Let's begin with the starting design, a 118-residue nanobody, and how it sits on its target, a DUF4031 domain-containing protein from Actinomycetes. Every structure and binding outcome here is a computed estimate, and none has been measured.

Here is the target: MAVLIDPPDWPGHGRYWSHLVSDESLAELHAFAERLGVPARAFDRDHYDIPRERYPDALALGAVPATSREIVRRLHAAGLRRRRRARPRTPPGAPPVTG

And here is the starting binder: EVQLVESGGGVVQPGGSLRLSCAASGFTITSYQMYWYRQAAGIERELIATILKSGSGYYVDSVKGRFTISRDNSENTMYLQMNSLRAEDTGLYYCARLYMDQFGLAYWGQGTLVTVSS

Here is the predicted structure of the unmutated complex.
């Protein structure tokens, strides 16, 4: 089991982002995200968006670098993402809607 | 008006100990996850430890077992106890409160210098 992170190359809101996932469980992912300091509201179905500035911190805390393709493959194998037609990928960094 | 002020750096011999302090003002330190970083000359800042809002500490491998992060709510201050210091621990040590999403702000102290030399 591992927490995986892809390269911080995804543009959004004037910044670059990566995706943090677990290849085992959402519980593992949430625990890791808490250690990294990512708020729970930043969770999107099966991942957290991690700004480029925090990518080295994720690695230092034990996230395993992986390609975006590898992340999708691992999510399907763990049953954390549905095995269907390609899903739209949302650019990271979209703000939460409040109120 | 958020401020972070590090202190406690100095010159020590290999194997020695230092305790760093990070005095916070403008916010309650236990309401935020806090971080210690270090920077050696010519390289990027690196994360070394973090303390969660819960008070649990986490460490990168290079300092596990030697460094302990803690805080004191009554002093609004975070600490880094550094034991068994090595030459590779030499650098400028920063405390930080970092952004949690695209809307937060990062706050850094000015740094306190630690030199480990014989």
């Amino acid at each position: 089991m591992a927490v995986l992170i892809d390269p911080p190359d995804w543009p959004g809101h004037g910044r670059y982002w990566s995706h943090l996932v677990s290849d085992e469980s959402l519980a593992e992912l949430h625990a890791f995200a808490e250690r990294l300091g990512v708020p729970a509201r930043a969770f999107d179905r099966d991942h957290y968006d991690i700004p480029r500035e925090r990518y080295p911190d994720a690695l230092a805390l034990g996230a395993v670098p992986a390609t975006s393709r590898e992340i999708v493959r691992r999510l399907h194998a763990a049953g954390l993402r549905r095995r269907r037609r390609a899903r739209p990928r949302t650019p990271p960094g979209a703000p939460p809607v409040t109120g | 008006e958020v401020q972070l002020v590090e202190s406690g750096g100095g010159v020590v011999q290999p194997g020695g100990s230092l305790r760093l302090s990070c005095a916070a003002s403008g916010f309650t330190i236990t309401s935020y996850q806090m971080y210690w970083y270090r920077q050696a000359a010519g390289i990027e800042r690196e994360l070394i430890a973090t303390i969660l809002k819960s008070g649990s500490g986490y460490y990168v491998d290079s300092v596990k077992g030697r460094f302990t992060i803690s805080r004191d709510n009554s002093e609004n201050t975070m600490y880094l106890q550094m034991n068994s210091l090595r030459a590779e621990d030499t650098g400028l040590y920063y405390c930080a409160r970092l952004y949690m999403d695209q809307f937060g702000l990062a706050y850094w102290g000015q740094g306190t210098l630690v030199t480990v030399s014989s």

We number sequentially along each chain, without an antibody numbering scheme. From the binder's CDR1, Gln33 and Tyr35 hydrogen-bond to the backbone of target Arg35 and Leu36, respectively. From CDR2, Leu52 rests against target Glu34, and Tyr58 against target Arg35. The framework meets a helical stretch, where its Tyr37 hydrogen-bonds to target Asp57, its Leu47 covers target Asp57 and Leu61, and its Val60 touches target Ala60.

That leaves CDR3. Binder Leu98 lies against target Arg54, and Met100 spans target Gly37, Val38 and Pro39. Binder Asp101 forms a salt bridge with target Arg41, and Gln102 leans on target Trp17. We compare each design with the best one so far, which we call the reference.

## Design 1: Gln33→Ala + Gln102→Glu

In this variant, predicted recognition of the target is far poorer than in the starting design. The binder can no longer be placed with confidence. Alanine cannot make Gln33's hydrogen bond to the backbone of target Arg35, and glutamate brings a charge to the position beside target Trp17. Either could be responsible, and we keep neither.

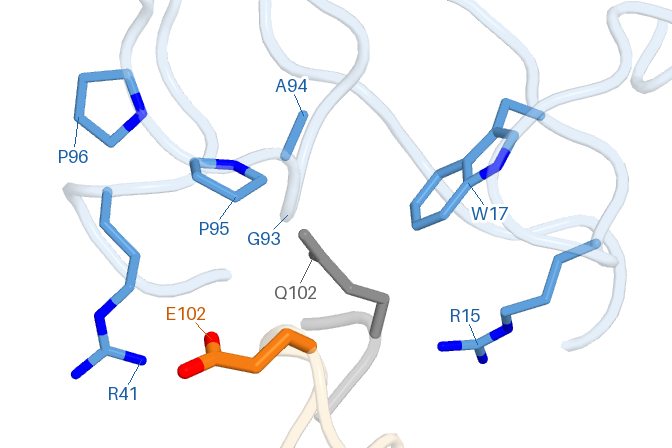
Gln102→Glu is shown with the old side chain in gray, the new one in orange, and target residues including Arg15, Trp17 and Arg41 in blue. Each close-up shows one of several predicted models, with close polar atoms joined by dashes; a bond that most other predictions lack is treated as absent in the text.

## Design 2: Gln102→Asp + Phe103→Pro

This variant is predicted to bind more tightly than the reference. Binder position 102 gives up its contact with target Trp17, and neither new residue touches the target steadily, so their contacts don't explain the gain. Proline restricts the backbone and may favor a useful CDR3 shape, but we cannot divide the credit. We carry both edits forward as the new reference.

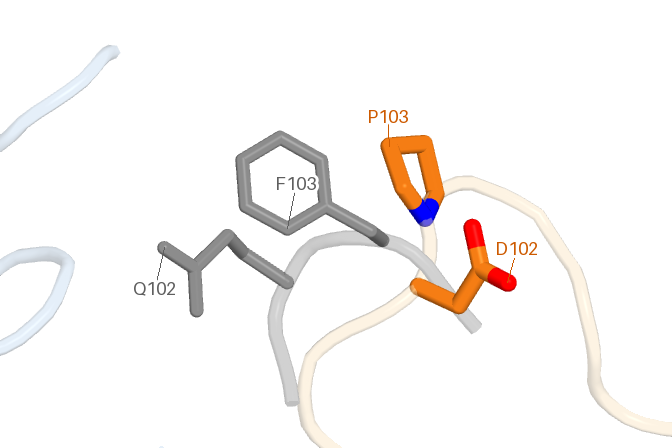
Gln102→Asp + Phe103→Pro appears with the old binder laid onto the new pose and no target residue near enough to draw.

## Design 3: Leu52→Arg

Here the prediction flags a possible large loss of affinity. Binder Leu52 lies against target Glu34, so you might expect arginine to gain a salt bridge, yet no reliable pose emerges. Perhaps the fit of a compact side chain matters more here than an opposite charge.

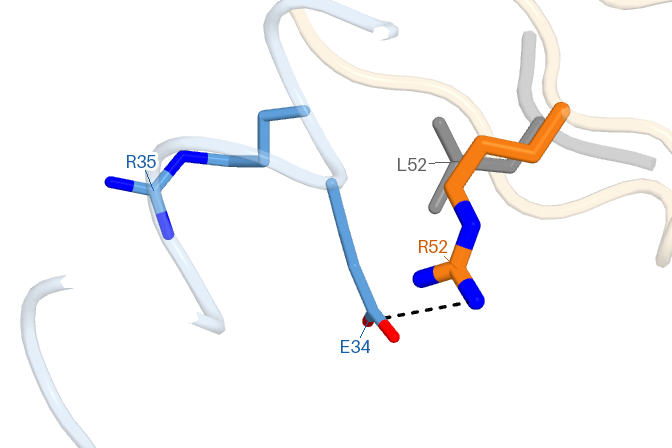
Leu52→Arg is shown beside target Glu34 and Arg35.

## Design 4: Leu52→Tyr + Asp101→Arg

With these edits, the modelled binder holds the target far less firmly. Its position becomes uncertain, so we reason from the reference, where binder Asp101 touches target Pro39 and pairs with target Arg41. Arginine reverses that charge, while tyrosine adds bulk beside target Glu34. Both edits are plausible causes.

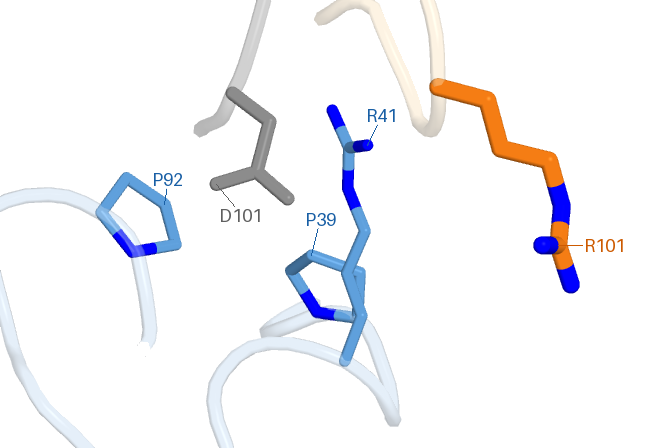
Asp101→Arg is laid onto the earlier pose, with target Pro39, Arg41 and Pro92.

## Design 5: Leu52→Phe

In the Leu52→Phe variant, computed recognition is much poorer than in the reference. No trustworthy pose is found. Phenylalanine keeps the position hydrophobic, so that property alone is evidently not enough. A rigid ring may fit poorly where branched leucine meets target Glu34.

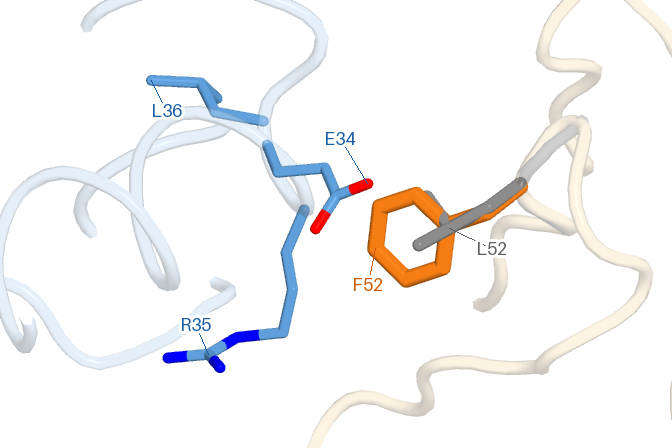
Leu52→Phe is laid onto the earlier pose, with target Glu34, Arg35 and Leu36.

## Design 6: Tyr58→His

This variant is expected to bind about as tightly as the reference. Histidine lies against target Arg35, as tyrosine does. Flat rings can stack on arginine's planar guanidinium group, which may be why the smaller ring suffices. With no gain, the reference keeps Tyr58.

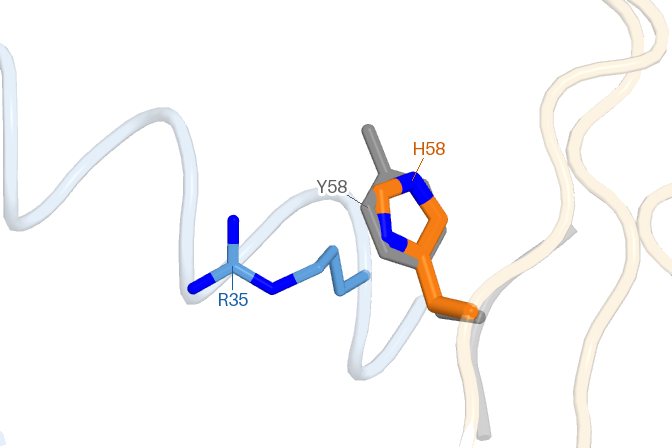
Tyr58→His is shown beside target Arg35.

## Design 7: Leu52→Tyr + Tyr58→Phe

The calculation points to a possible steep drop in affinity. The binder has no dependable placement, so we cannot follow its contacts with target Glu34 and Arg35. Since a ring at position 52 is enough to do harm in Design 5, tyrosine there is the likelier cause, though Phe58 is not tested alone.

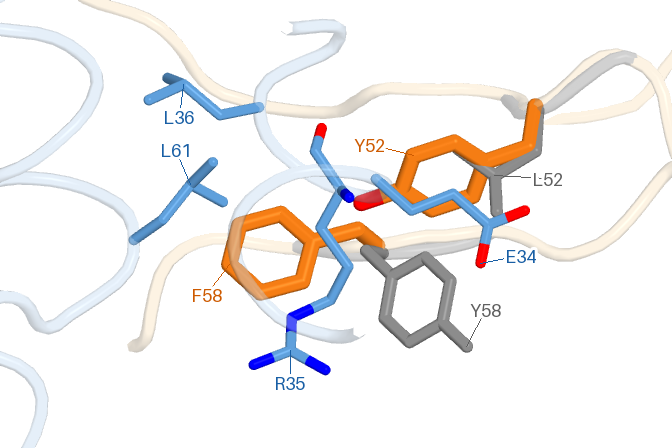
Leu52→Tyr + Tyr58→Phe is laid onto the earlier pose, with target Glu34, Arg35, Leu36 and Leu61.

## Design 8: Met100→Val

With Met100→Val, the binder is predicted to hold the target about as firmly as before. In the reference, methionine reaches target Pro39, Pro51 and Arg54, whereas the shorter valine touches only Pro39. We can infer that those extra contacts bring little net benefit. The reference stays as it is.

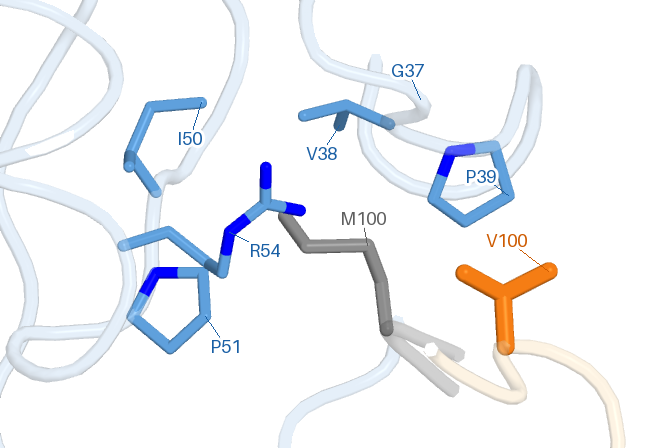
Met100→Val is shown among target residues including Pro39, Pro51 and Arg54.

## Design 9: Tyr35→Gln + Met100→Leu

In this variant, modelled recognition is poorer than in the reference. Binder Gln35 loses tyrosine's hydrogen bond to the backbone of target Leu36 and finds no steady replacement, perhaps because it is too short. Binder Leu100 only grazes target Pro39 and Arg41. Both sites lose contact, so we cannot assign the decline to just one.

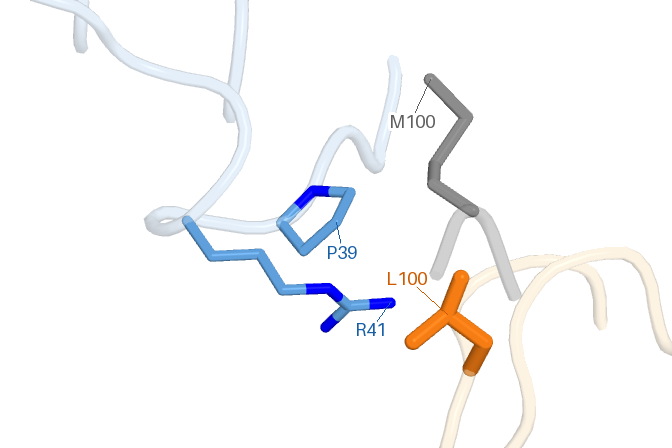
Met100→Leu is shown with target Pro39 and Arg41, the old binder laid onto the new pose.

## Design 10: Met100→Glu + Leu105→Pro

This variant is computed to bind far less tightly than the reference. It yields no convincing pose. Glutamate puts a charge where methionine meets target Pro39, Pro51 and Arg54. Binder Leu105 has no steady target contact, but proline there could reshape CDR3. This pair alone cannot tell us which edit matters.

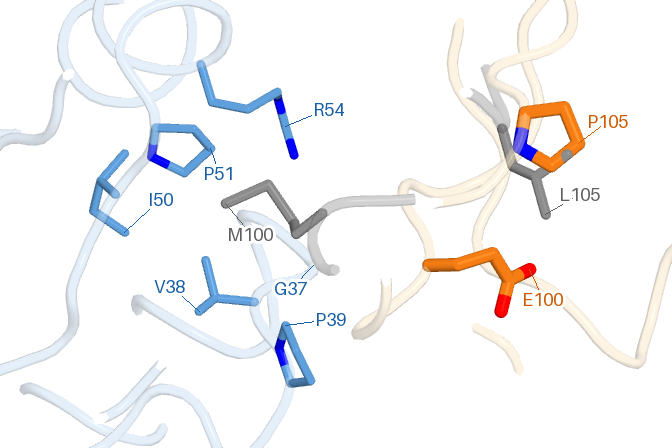
Met100→Glu + Leu105→Pro is laid onto the earlier pose, with target residues including Pro39, Pro51 and Arg54.

## Design 11: Tyr58→Leu

For Tyr58→Leu, the prediction signals a possible large fall in affinity. The pose that holds tyrosine against target Arg35 gives way to an uncertain one. Compare this with histidine, which is tolerated. The contrast suggests that the arginine is better served by a flat ring than by a branched hydrophobic group.

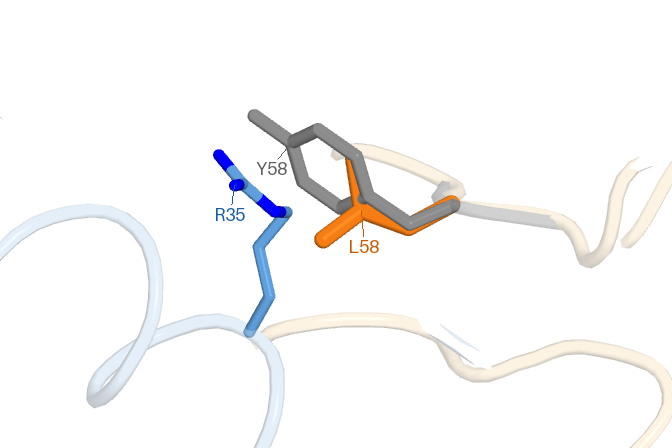
Tyr58→Leu is laid onto the earlier pose, beside target Arg35.

## Design 12: Leu52→Arg + Tyr58→Glu

With this pair, the binder is expected to hold the target much less firmly. On paper the charges match, with arginine near target Glu34 and glutamate near target Arg35, but the complex cannot be modelled confidently. Arg52 already does harm alone, and trading the ring at position 58 for an acid does not rescue it.

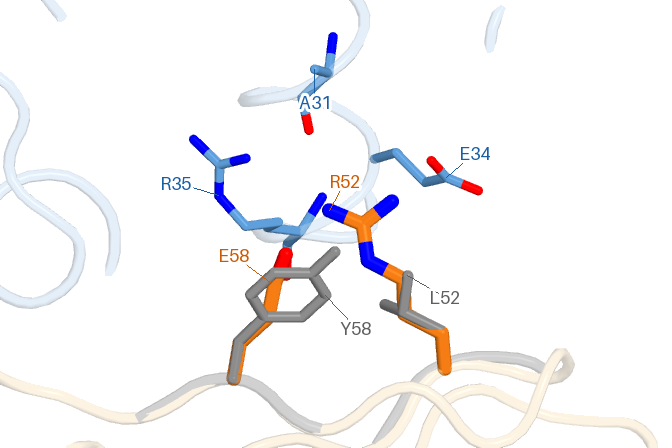
Leu52→Arg + Tyr58→Glu is laid onto the earlier pose, with target Ala31, Glu34 and Arg35.

## Design 13: Leu52→Trp + Tyr58→Trp

In the double tryptophan variant, predicted recognition is far poorer than in the reference. We get no reliable contacts to inspect. Two large rings may crowd target Glu34 and Arg35, and our earlier designs make position 52 the stronger suspect.

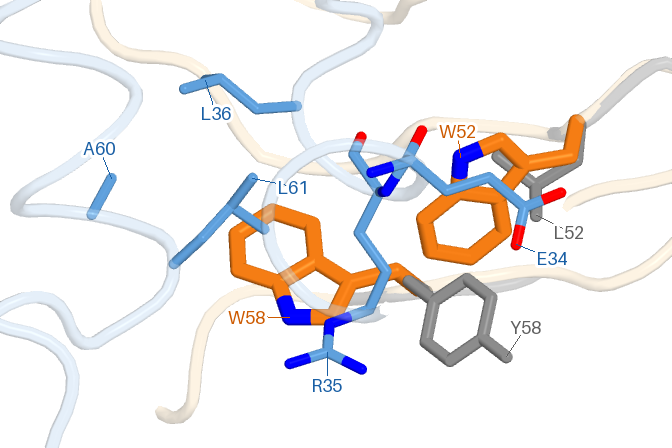
Leu52→Trp + Tyr58→Trp is laid onto the earlier pose, with target residues including Glu34, Arg35 and Leu61.

## Design 14: Gln33→Tyr

The Gln33→Tyr variant is predicted to bind much less tightly than the reference. Its placement is unresolved. Glutamine's flexible amide hydrogen-bonds to the backbone of target Arg35, and a helical backbone has little freedom to adjust. Tyrosine can also form hydrogen bonds, but its size and geometry probably don't suit this one.

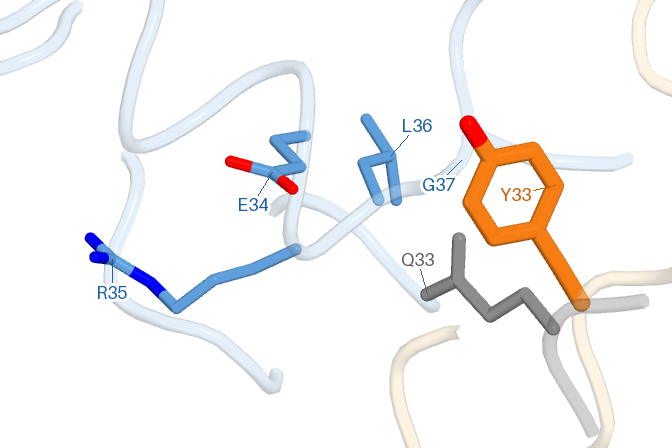
Gln33→Tyr is shown with target Glu34, Arg35, Leu36 and Gly37.

## Design 15: Asp101→Arg

The calculation flags a possible major loss of affinity. No credible pose remains. This isolates one edit from Design 4 and shows that it is damaging by itself. A likely reason is that the salt bridge with target Arg41 is exchanged for two neighboring positive charges, although extra bulk near target Pro39 could also matter.

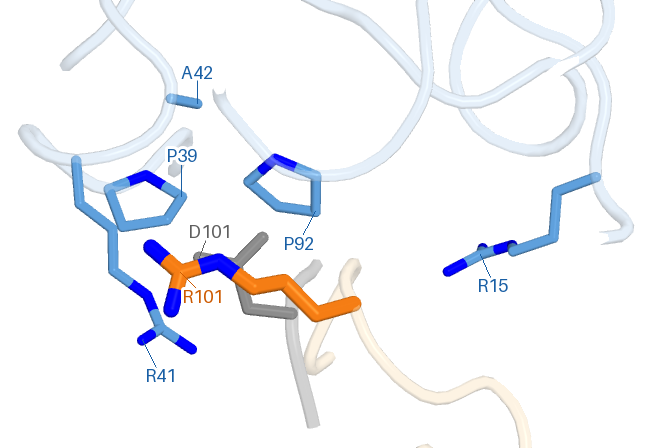
Asp101→Arg is laid onto the earlier pose, with target residues including Arg15, Pro39 and Arg41.

## Design 16: Tyr58→Trp + Met100→Ala

With these edits, the modelled binder holds the target less firmly. Binder Trp58 still rests on target Arg35, consistent with a preference for rings, while Ala100 only brushes target Gly37 and Pro39. Either edit could account for the decline. That a pose survives with Trp58 adds to our suspicion of Trp52 in Design 13.

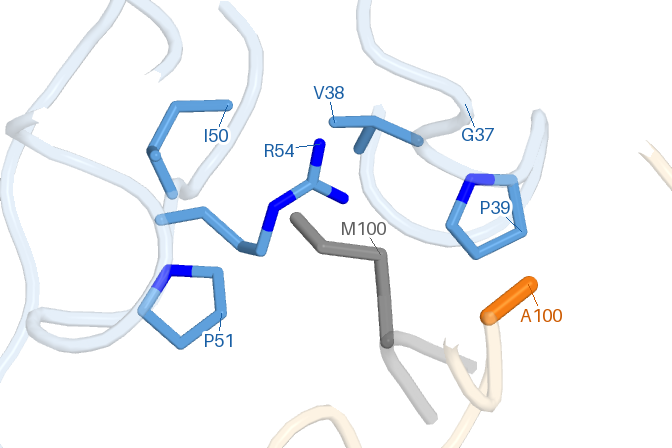
Met100→Ala is shown among target residues including Gly37, Pro39, Pro51 and Arg54.

## Design 17: Gln33→His + Asp101→Glu

In this variant, computed recognition is far poorer than in the reference. Histidine can still hydrogen-bond and glutamate keeps the charge, yet the binder finds no well-defined position. The bond to target Arg35's backbone, the bridge to target Arg41, or both may depend on precise reach.

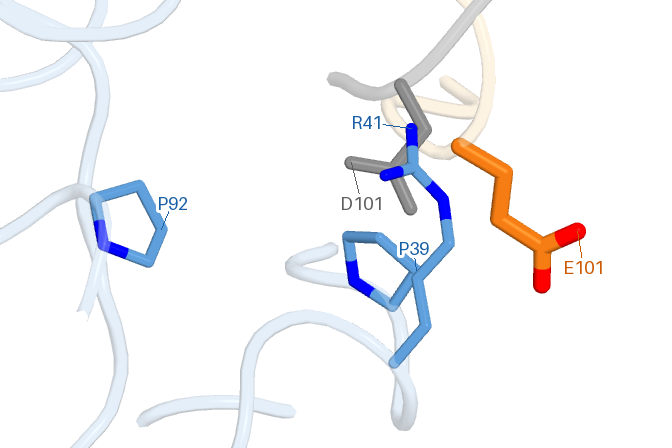
Asp101→Glu is shown with target Pro39, Arg41 and Pro92.

## Design 18: Met100→Glu

The Met100→Glu variant is predicted to bind more tightly than the reference, and we keep the edit. Methionine's contacts with target Pro39, Pro51 and Arg54 disappear, and glutamate makes no steady ones of its own. Instead, binder Pro103 now settles against target Pro39 and hydrogen-bonds through its backbone to target Arg54. Meanwhile, binder Asp101 loses its salt bridge with target Arg41.

The benefit therefore seems indirect, perhaps a rearrangement of CDR3, whose added negative charge may suit the nearby target arginines. It also suggests that the trouble in Design 10 comes from Leu105→Pro, alone or in combination.

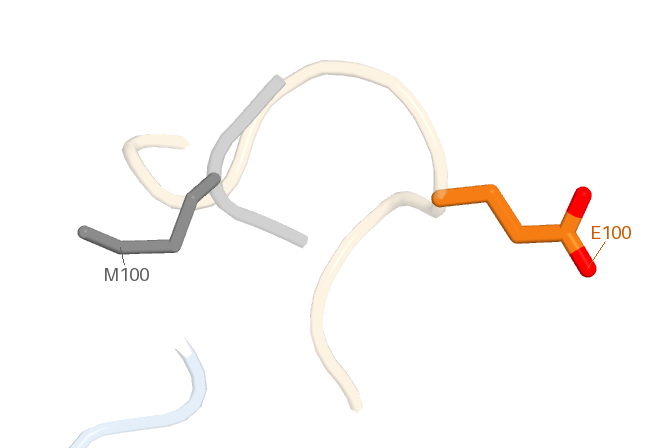
Met100→Glu appears with the old binder laid onto the new pose and no target residue near enough to draw.

## What this target wants

The best of the series is Design 18, carrying Met100→Glu + Gln102→Asp + Phe103→Pro: EVQLVESGGGVVQPGGSLRLSCAASGFTITSYQMYWYRQAAGIERELIATILKSGSGYYVDSVKGRFTISRDNSENTMYLQMNSLRAEDTGLYYCARLYEDDPGLAYWGQGTLVTVSS

Its predicted binding is far better than that of the starting design, and its interface is modelled with moderate confidence.

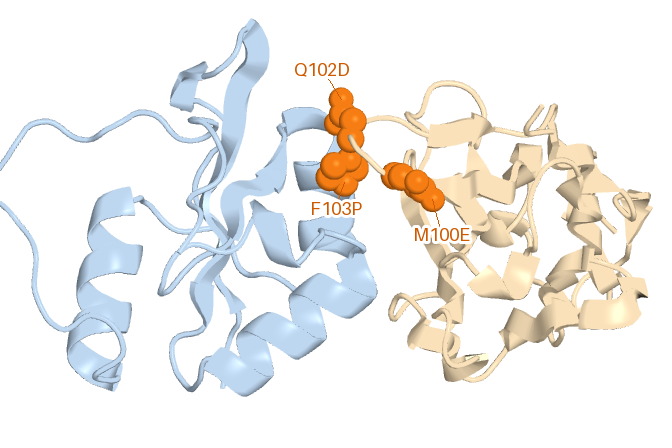
The whole final complex shows the target in pale blue, the binder in pale orange, and the side chains that differ from the start as orange spheres.

So what do the predictions favor? Around target Glu34 to Leu36, they favor a close fit. Binder Gln33 and Tyr35 supply polar groups that reach the target backbone, with Gln33 now bonding to both Glu34 and Arg35. Binder position 52 does best with leucine, as every design with arginine or an aromatic residue there fares far worse. Position 58 appears to need a ring against target Arg35, with tyrosine and histidine about equal.

Binder Tyr37, Leu47 and Val60 continue to cover target Asp57, Ala60 and Leu61, and binder Leu98 meets target Gly37 and Arg54. These positions are never edited, so their preferences remain untested.

In CDR3, the predictions favor an acidic run followed by proline. Binder Glu100 makes no steady contact, Asp102 ends up in a salt bridge with target Arg15, and Pro103 engages target Pro39 and Arg54. Aspartate stays at 101, although the best design does without its salt bridge. The predictions argue against arginine at binder position 101, tyrosine at 33, leucine at 58 and probably proline at 105, and against trading a well-fitted side chain for a charge just because an opposite charge lies nearby.